Minibinder variants against a DUF4123 domain-containing protein

The target was a DUF4123 domain-containing protein.

Target sequence: MSQAYLLLDGALIDNLPSRLFELAGSTAFHALYQQTAYSTLVTVSPVLVPVVPNSPLAHTFTEEWRATAGIWLESEVDEAAVLQHLRSLIHARVEGDVRVFFRYYDPRITHLWLADLVPQQRDRLMGPIRLILLPESVHPGGLIRQENPEQPIAQYTDKPWLLLTPEQVDHLSAAKRQGLAQQLIEHCQQHFPQRLQGLEPAAQQQWTLACQRSAERHGYSAADQITRWANLHAALGDDFPNAADHAVYRQILDDKGASPAQRLDNLNTELHRQLLIDKDLSA

Starting binder sequence: SSLTVRISSRRIPRDRNGNMLLIVRIRTDEEVYIFYVRVPASRLDEIIDRVERLAARYDDPAELAAELVRLWYRPLNVDILSFESISADDDD

All structures and binding outcomes described here came from computation, not from experiment.

The first variant carried F35R, in the binder's third strand, where the phenylalanine had rested against target L41. It was predicted to bind far worse than the starting design, which was kept. The binder could not be placed on the target with any confidence, so there were no new contacts to examine. A charged side chain was probably a poor fit for the nonpolar surroundings of that leucine.

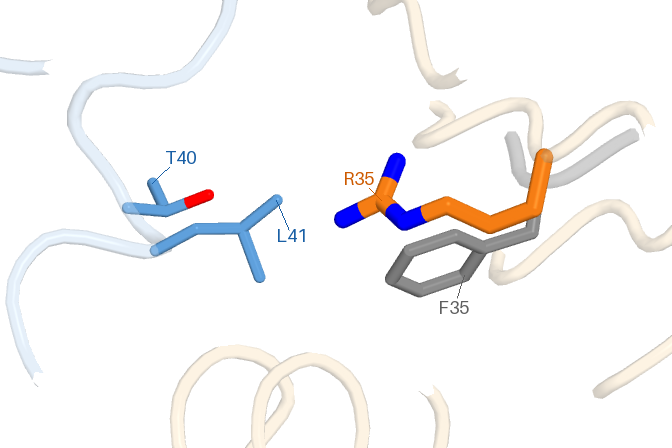
Binder mutation F35R with target T40 and L41, showing the old side chain in gray, the new one in orange and target residues in blue. Here and below, any dashes link polar atoms that lie close in one sampled model; the text goes by what most predictions agree on, which may be fewer bonds.

P61A/P75E replaced two prolines in the binder's second helix. P61 had made no consistent contact with the target, and P75 had only grazed target D224. The predicted effect was large and positive, and this became the best design so far. Neither new residue held a contact with the target, so the interface did not explain the gain. Proline lacks a backbone hydrogen bond donor, and its removal may have steadied the helix, but neither mutation could be credited separately.

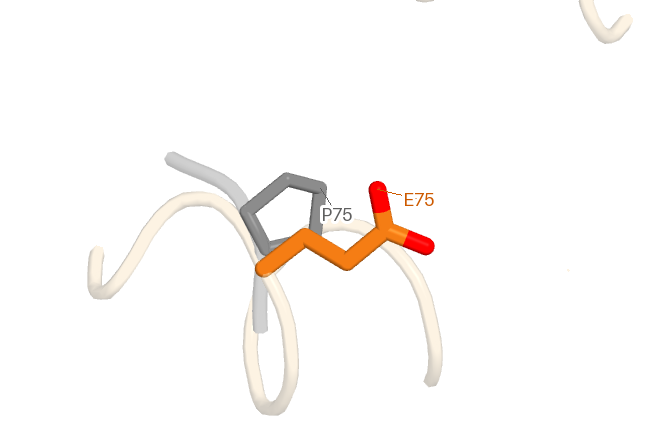
Binder mutation P75E, with no target residue near enough to be drawn.

Y33R/Y73S was made on that new background. Binder Y33, in the third strand, had lain against target T40, and binder Y73, in the second helix, against target R103. Predicted binding was about the same, and the pair was not kept. R33 still met target T40, while S73 only brushed target A11 and L12. Binder R74 added packing against target D14, whereas binder S42, V69 and L81 lost contacts with target G219, L41 and V100, respectively. Neither tyrosine ring seemed essential, although opposing effects could have cancelled.

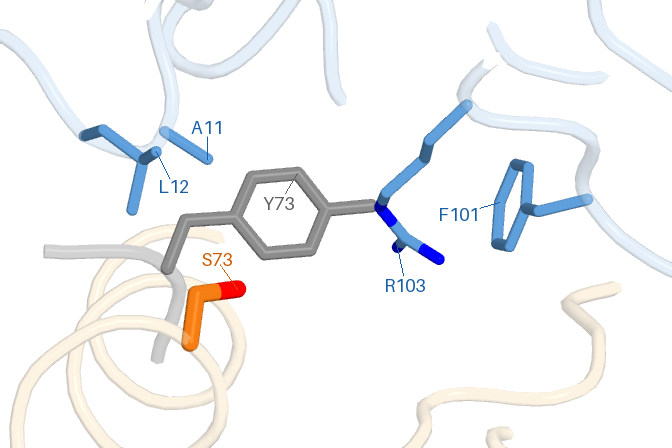
Binder mutation Y73S with target A11, L12, F101 and R103.

Next came F83I, in the binder's fourth strand, where the ring had sat among target Y38, T40, L41 and F101. This variant was predicted to bind far worse than the best design so far. I83 still reached Y38, L41 and F101 but not T40. Binder Y33 gained a hydrogen bond to target T40 and contact with target L41, while binder F35 and V69 came away from that leucine. The smaller, branched isoleucine probably could not fill this partly aromatic patch as a flat ring did.

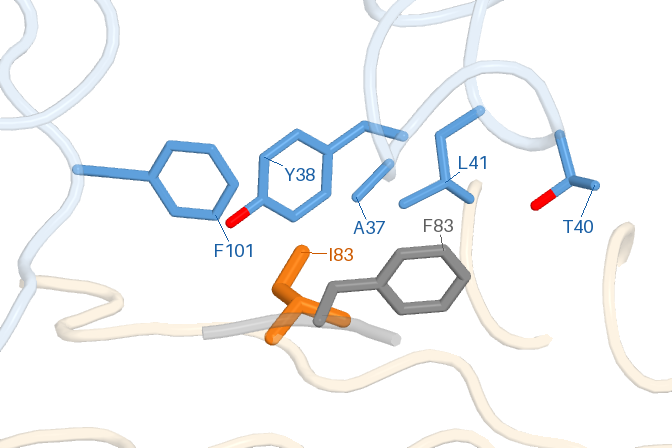
Binder mutation F83I with target A37, Y38, T40, L41 and F101.

R70D/L81F changed a second-helix arginine that had touched target V44 and a fourth-strand leucine that had touched target V100. The predicted effect was negative. The binder shifted, leaving D70 in marginal contact with target A11 and F81 against target F101, with a hydrogen bond between the two phenylalanine backbones. Binder R43 moved from target A222 to G219 and S221, and binder N77 bonded to the S221 backbone. Binder F35 and S42 lost their contacts with target L41 and G219. Either mutation could have driven the rearrangement.

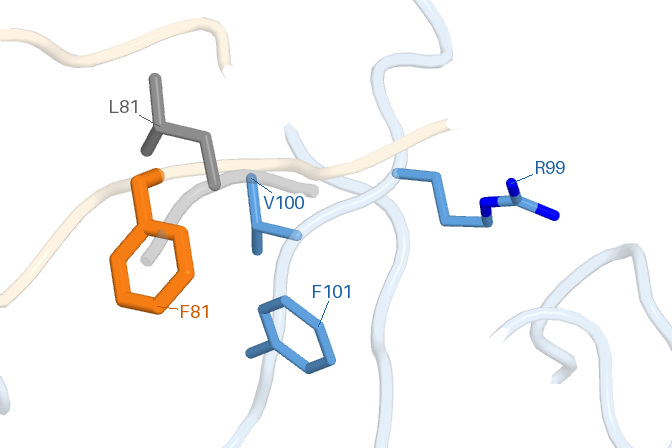
Binder mutation L81F with target R99, V100 and F101.

L81F/F83Q altered two fourth-strand residues, the leucine beside target V100 and the phenylalanine among target Y38, T40, L41 and F101. Predicted binding was far worse. F81 lay against target V100 and formed a backbone hydrogen bond with it, while Q83 retained only target Y38 and F101. Binder R43 left target A222 and took over from binder S42 in bonding to the target G219 backbone. Given the F83I result, losing the ring at 83 was the likelier cause, though this pair did not isolate it.

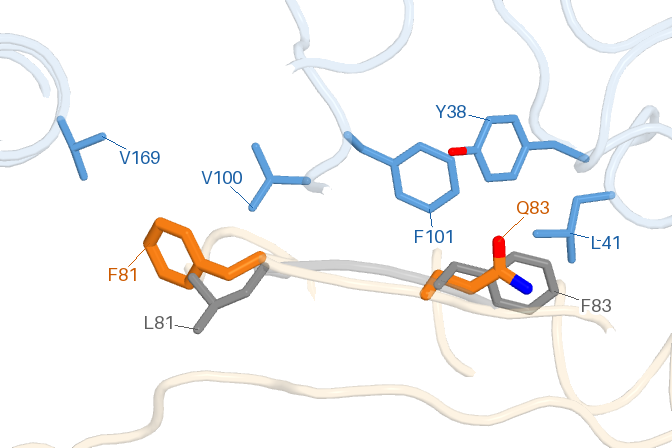
Binder mutations L81F/F83Q with target Y38, L41, V100, F101 and V169, the old binder overlaid on the new pose.

In S42Y/F83T, another replacement of the ring among target Y38, T40, L41 and F101 was combined with a first-helix mutation, where binder S42 had hydrogen-bonded to the target G219 backbone. The predicted effect was strongly negative. Y42 leaned on target G219 and bonded to the backbone of target S221. T83 kept target Y38 and F101 and bonded through its backbone to target R99, but lost T40 and L41. The new polar contacts may have been too little to offset the missing ring, although Y42 could have carried its own cost.

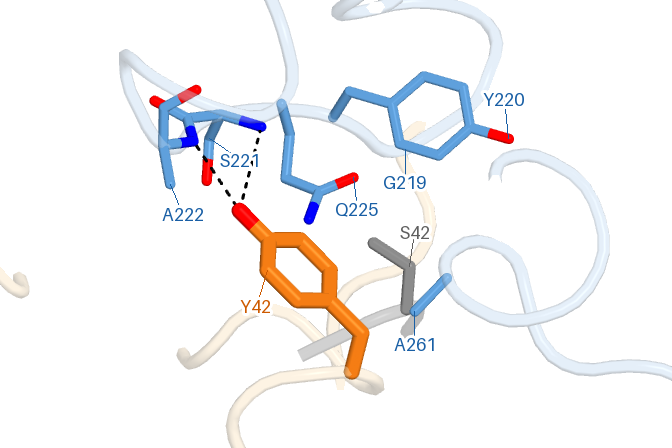
Binder mutation S42Y with target G219, Y220, S221, A222, Q225 and A261.

R74L replaced a second-helix arginine that had hydrogen-bonded to the target A11 backbone, lain along target L12 and formed a salt bridge with target D14. The variant was predicted to bind far worse. L74 preserved only the contact with L12. This suggested that much of the arginine's value lay in its charged, hydrogen-bonding tip, which leucine could not imitate.

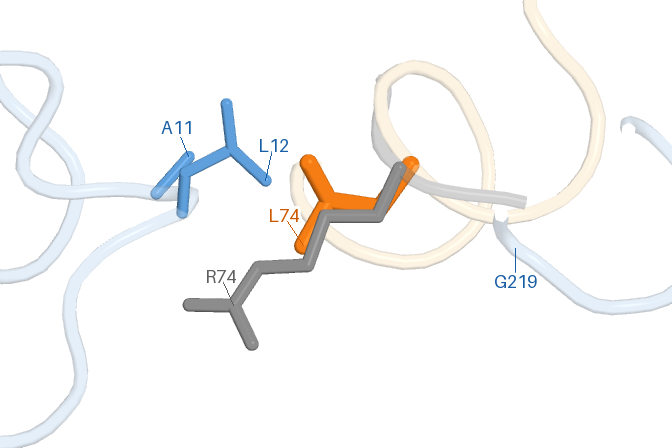
Binder mutation R74L with target A11, L12 and G219, the old binder overlaid on the new pose.

R74E reversed the charge of the same binder arginine, the partner of target A11, L12 and D14. Its predicted effect was also large and negative. E74 kept none of the arginine's interactions and put a negative charge near target D14, and binder L81 lost touch with target V100. Repulsion probably contributed, but the leucine variant implied that removing the arginine's polar contacts was already costly.

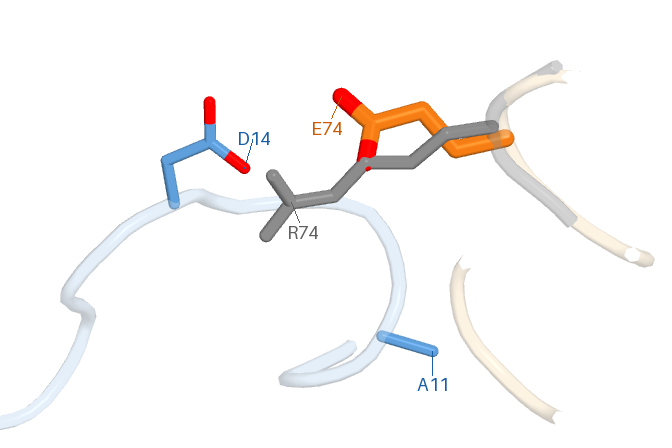
Binder mutation R74E with target A11 and D14, the old binder overlaid on the new pose.

F35I returned to the third-strand phenylalanine that had rested on target L41. It was predicted to bind better and joined P61A/P75E in the best design so far. I35 itself had no lasting target contact. Binder Y73 gained contact with target A11, while binder S42 lost its bond to target G219 and binder L81 its packing against target V100. These changes did not clearly explain the gain. Taken with F35R, the result suggested that the position suited a nonpolar residue, and that a smaller one let neighboring side chains settle more favorably.

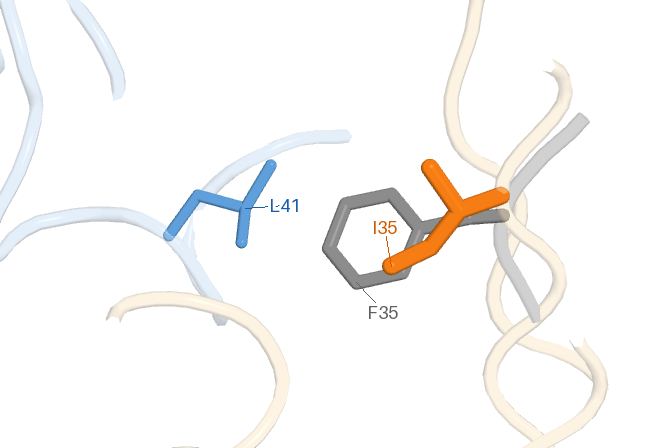
Binder mutation F35I with target L41.

On the F35I/P61A/P75E background, A65V enlarged a second-helix alanine that had been just within reach of target L41. The variant was predicted to bind far worse. V65 now pressed on L41, but binder V69 lost its own contact with that leucine, while binder L81 regained target V100. The added bulk may have wedged the helix away from its earlier fit, and valine also favors helices less than alanine does.

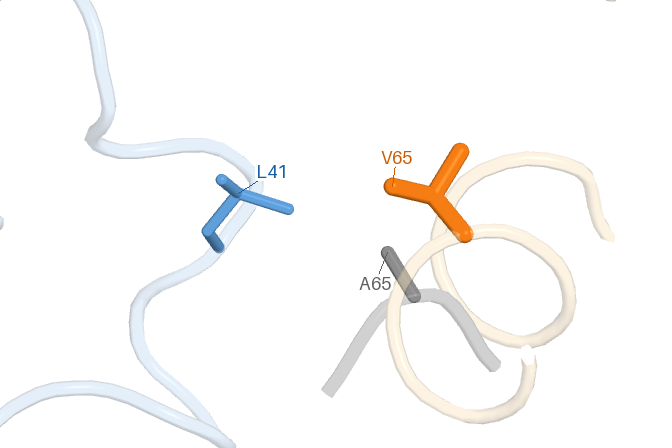
Binder mutation A65V with target L41.

R43K exchanged one basic residue for another in the binder's first helix, where the arginine had lightly touched target A222. The predicted effect was negative. K43 made no persistent contact with the target. Arginine's longer reach or broader charged group may have mattered, but so faint an original contact explained little.

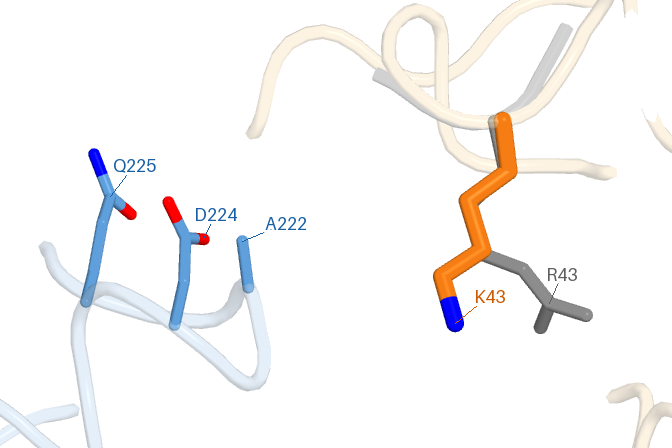
Binder mutation R43K with target A222, D224 and Q225.

S42M changed the neighboring first-helix serine, which by now only skimmed target G219. The predicted effect was neutral, and the serine stayed. M42 lay against target R217, binder N17 gained a hydrogen bond to target R177, and binder R43 gained one to the target G219 backbone. These additional contacts apparently offered little net benefit.

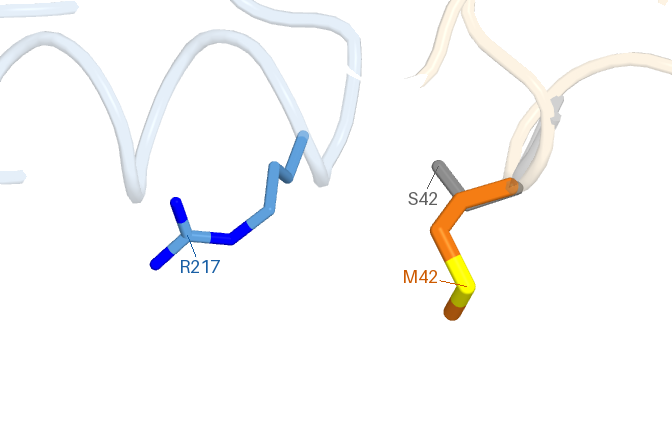
Binder mutation S42M with target R217, the old binder overlaid on the new pose.

D59P/W72F altered a binder loop and the second helix, at residues that had no regular contact with the target. The variant was predicted to bind about as well as the best design so far and was not carried forward. Neither new residue engaged the target, and binder Y73 lost its contact with target A11. The pair was probably tolerated because both positions lay outside the binding surface.

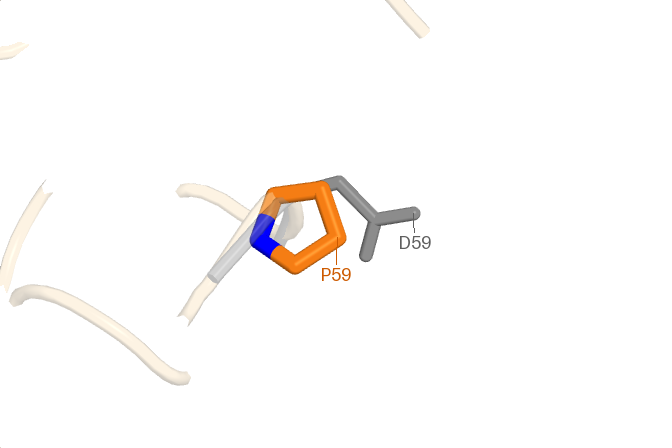
Binder mutation D59P, the old binder overlaid on the new pose, with no target residue near enough to be drawn.

A62F placed an aromatic ring in the second helix, where the alanine had made only glancing contact with target T40. This variant was predicted to bind worse. F62 made fuller contact with T40, and no lost contact accounted for the decline. A large hydrophobic ring may have been a poor match for the space beside a small, partly polar threonine.

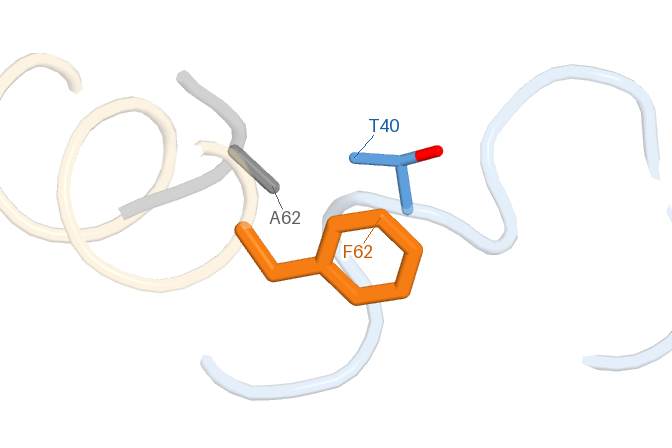
Binder mutation A62F with target T40.

One turn along the helix, A66I replaced an alanine that had sat against target V44. Predicted binding was essentially unchanged, so the alanine was retained. The binder shifted, I66 met target L41 and T43 instead, and binder R70 lost its hydrogen bond to the target T43 backbone. The new packing may have roughly balanced the lost interactions.

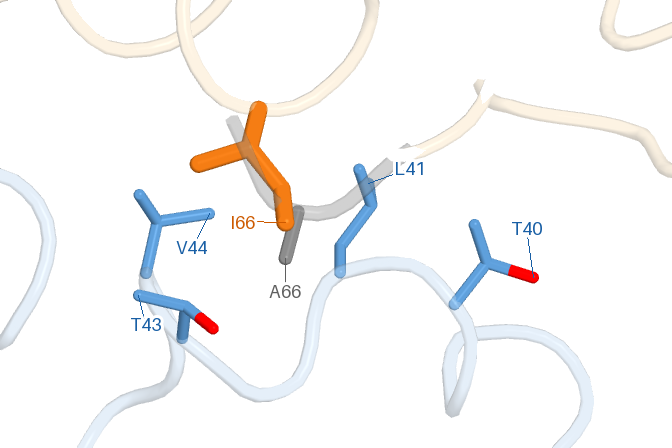
Binder mutation A66I with target T40, L41, T43 and V44.

V32S/S85E changed residues in the binder's third and fourth strands, neither of which had been in sustained contact with the target. The predicted effect was negative. E85 formed a hydrogen bond to target T40, and S32 stayed out of the interface, so the contacts did not explain the result. Losing a strand-favoring valine might have loosened the binder's sheet, but the mutations were not tested separately.

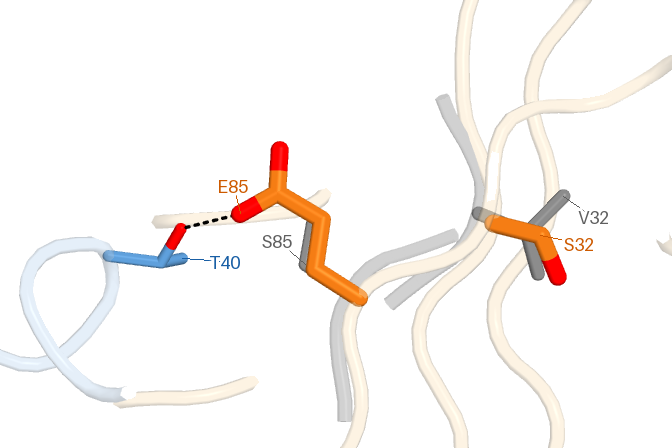
Binder mutations V32S/S85E with target T40.

The best design overall was F35I/P61A/P75E. It was predicted to bind far better than the starting design, and its interface was modelled with confidence.

Final binder sequence: SSLTVRISSRRIPRDRNGNMLLIVRIRTDEEVYIIYVRVPASRLDEIIDRVERLAARYDDAAELAAELVRLWYRELNVDILSFESISADDDD

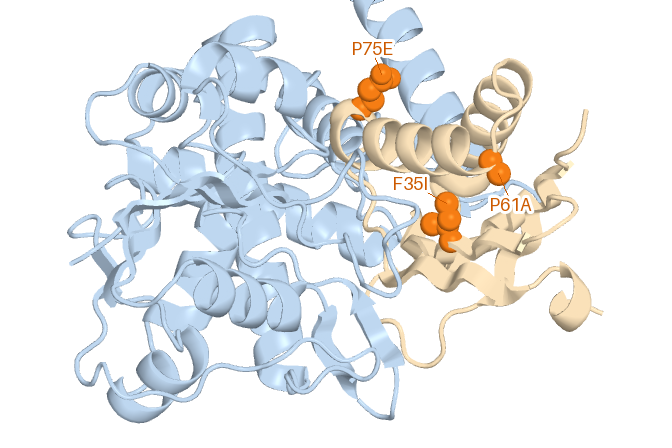
The whole final complex, with the target in pale blue, the binder in pale orange and side chains that differ from the start as orange spheres.

For this target, the predictions favored a binder with two main anchors. One was a phenylalanine at binder position 83, set among target Y38, T40, L41 and F101. The other was an arginine at binder position 74, which paired with target D14, bonded to the target A11 backbone and lay along target L12. Every variant that replaced either was predicted to bind far worse.

Around these anchors in the final model, binder A66, V69 and R70 covered target V44, with V69 also meeting target L41 and R70 bonding to the target T43 backbone. Binder I80 and the backbone of binder L81 engaged target F101. Binder Y33 touched target T40, and binder Y73 touched target A11 and R103, though replacing both together left predicted binding about level. Binder loop residues R14 and D79 formed salt bridges with target E95 and K176, respectively, but were never varied.

The predictions also favored isoleucine over phenylalanine at binder position 35, arginine over lysine at 43, small residues at 62 and 65, and alanine and glutamate together in place of the prolines at 61 and 75. They argued against an arginine at 35, an acidic residue facing target D14, and added bulk at 62 or 65. A new contact was not in itself a sign of better predicted binding, since both gains came from mutations whose new side chains made no consistent contact with the target.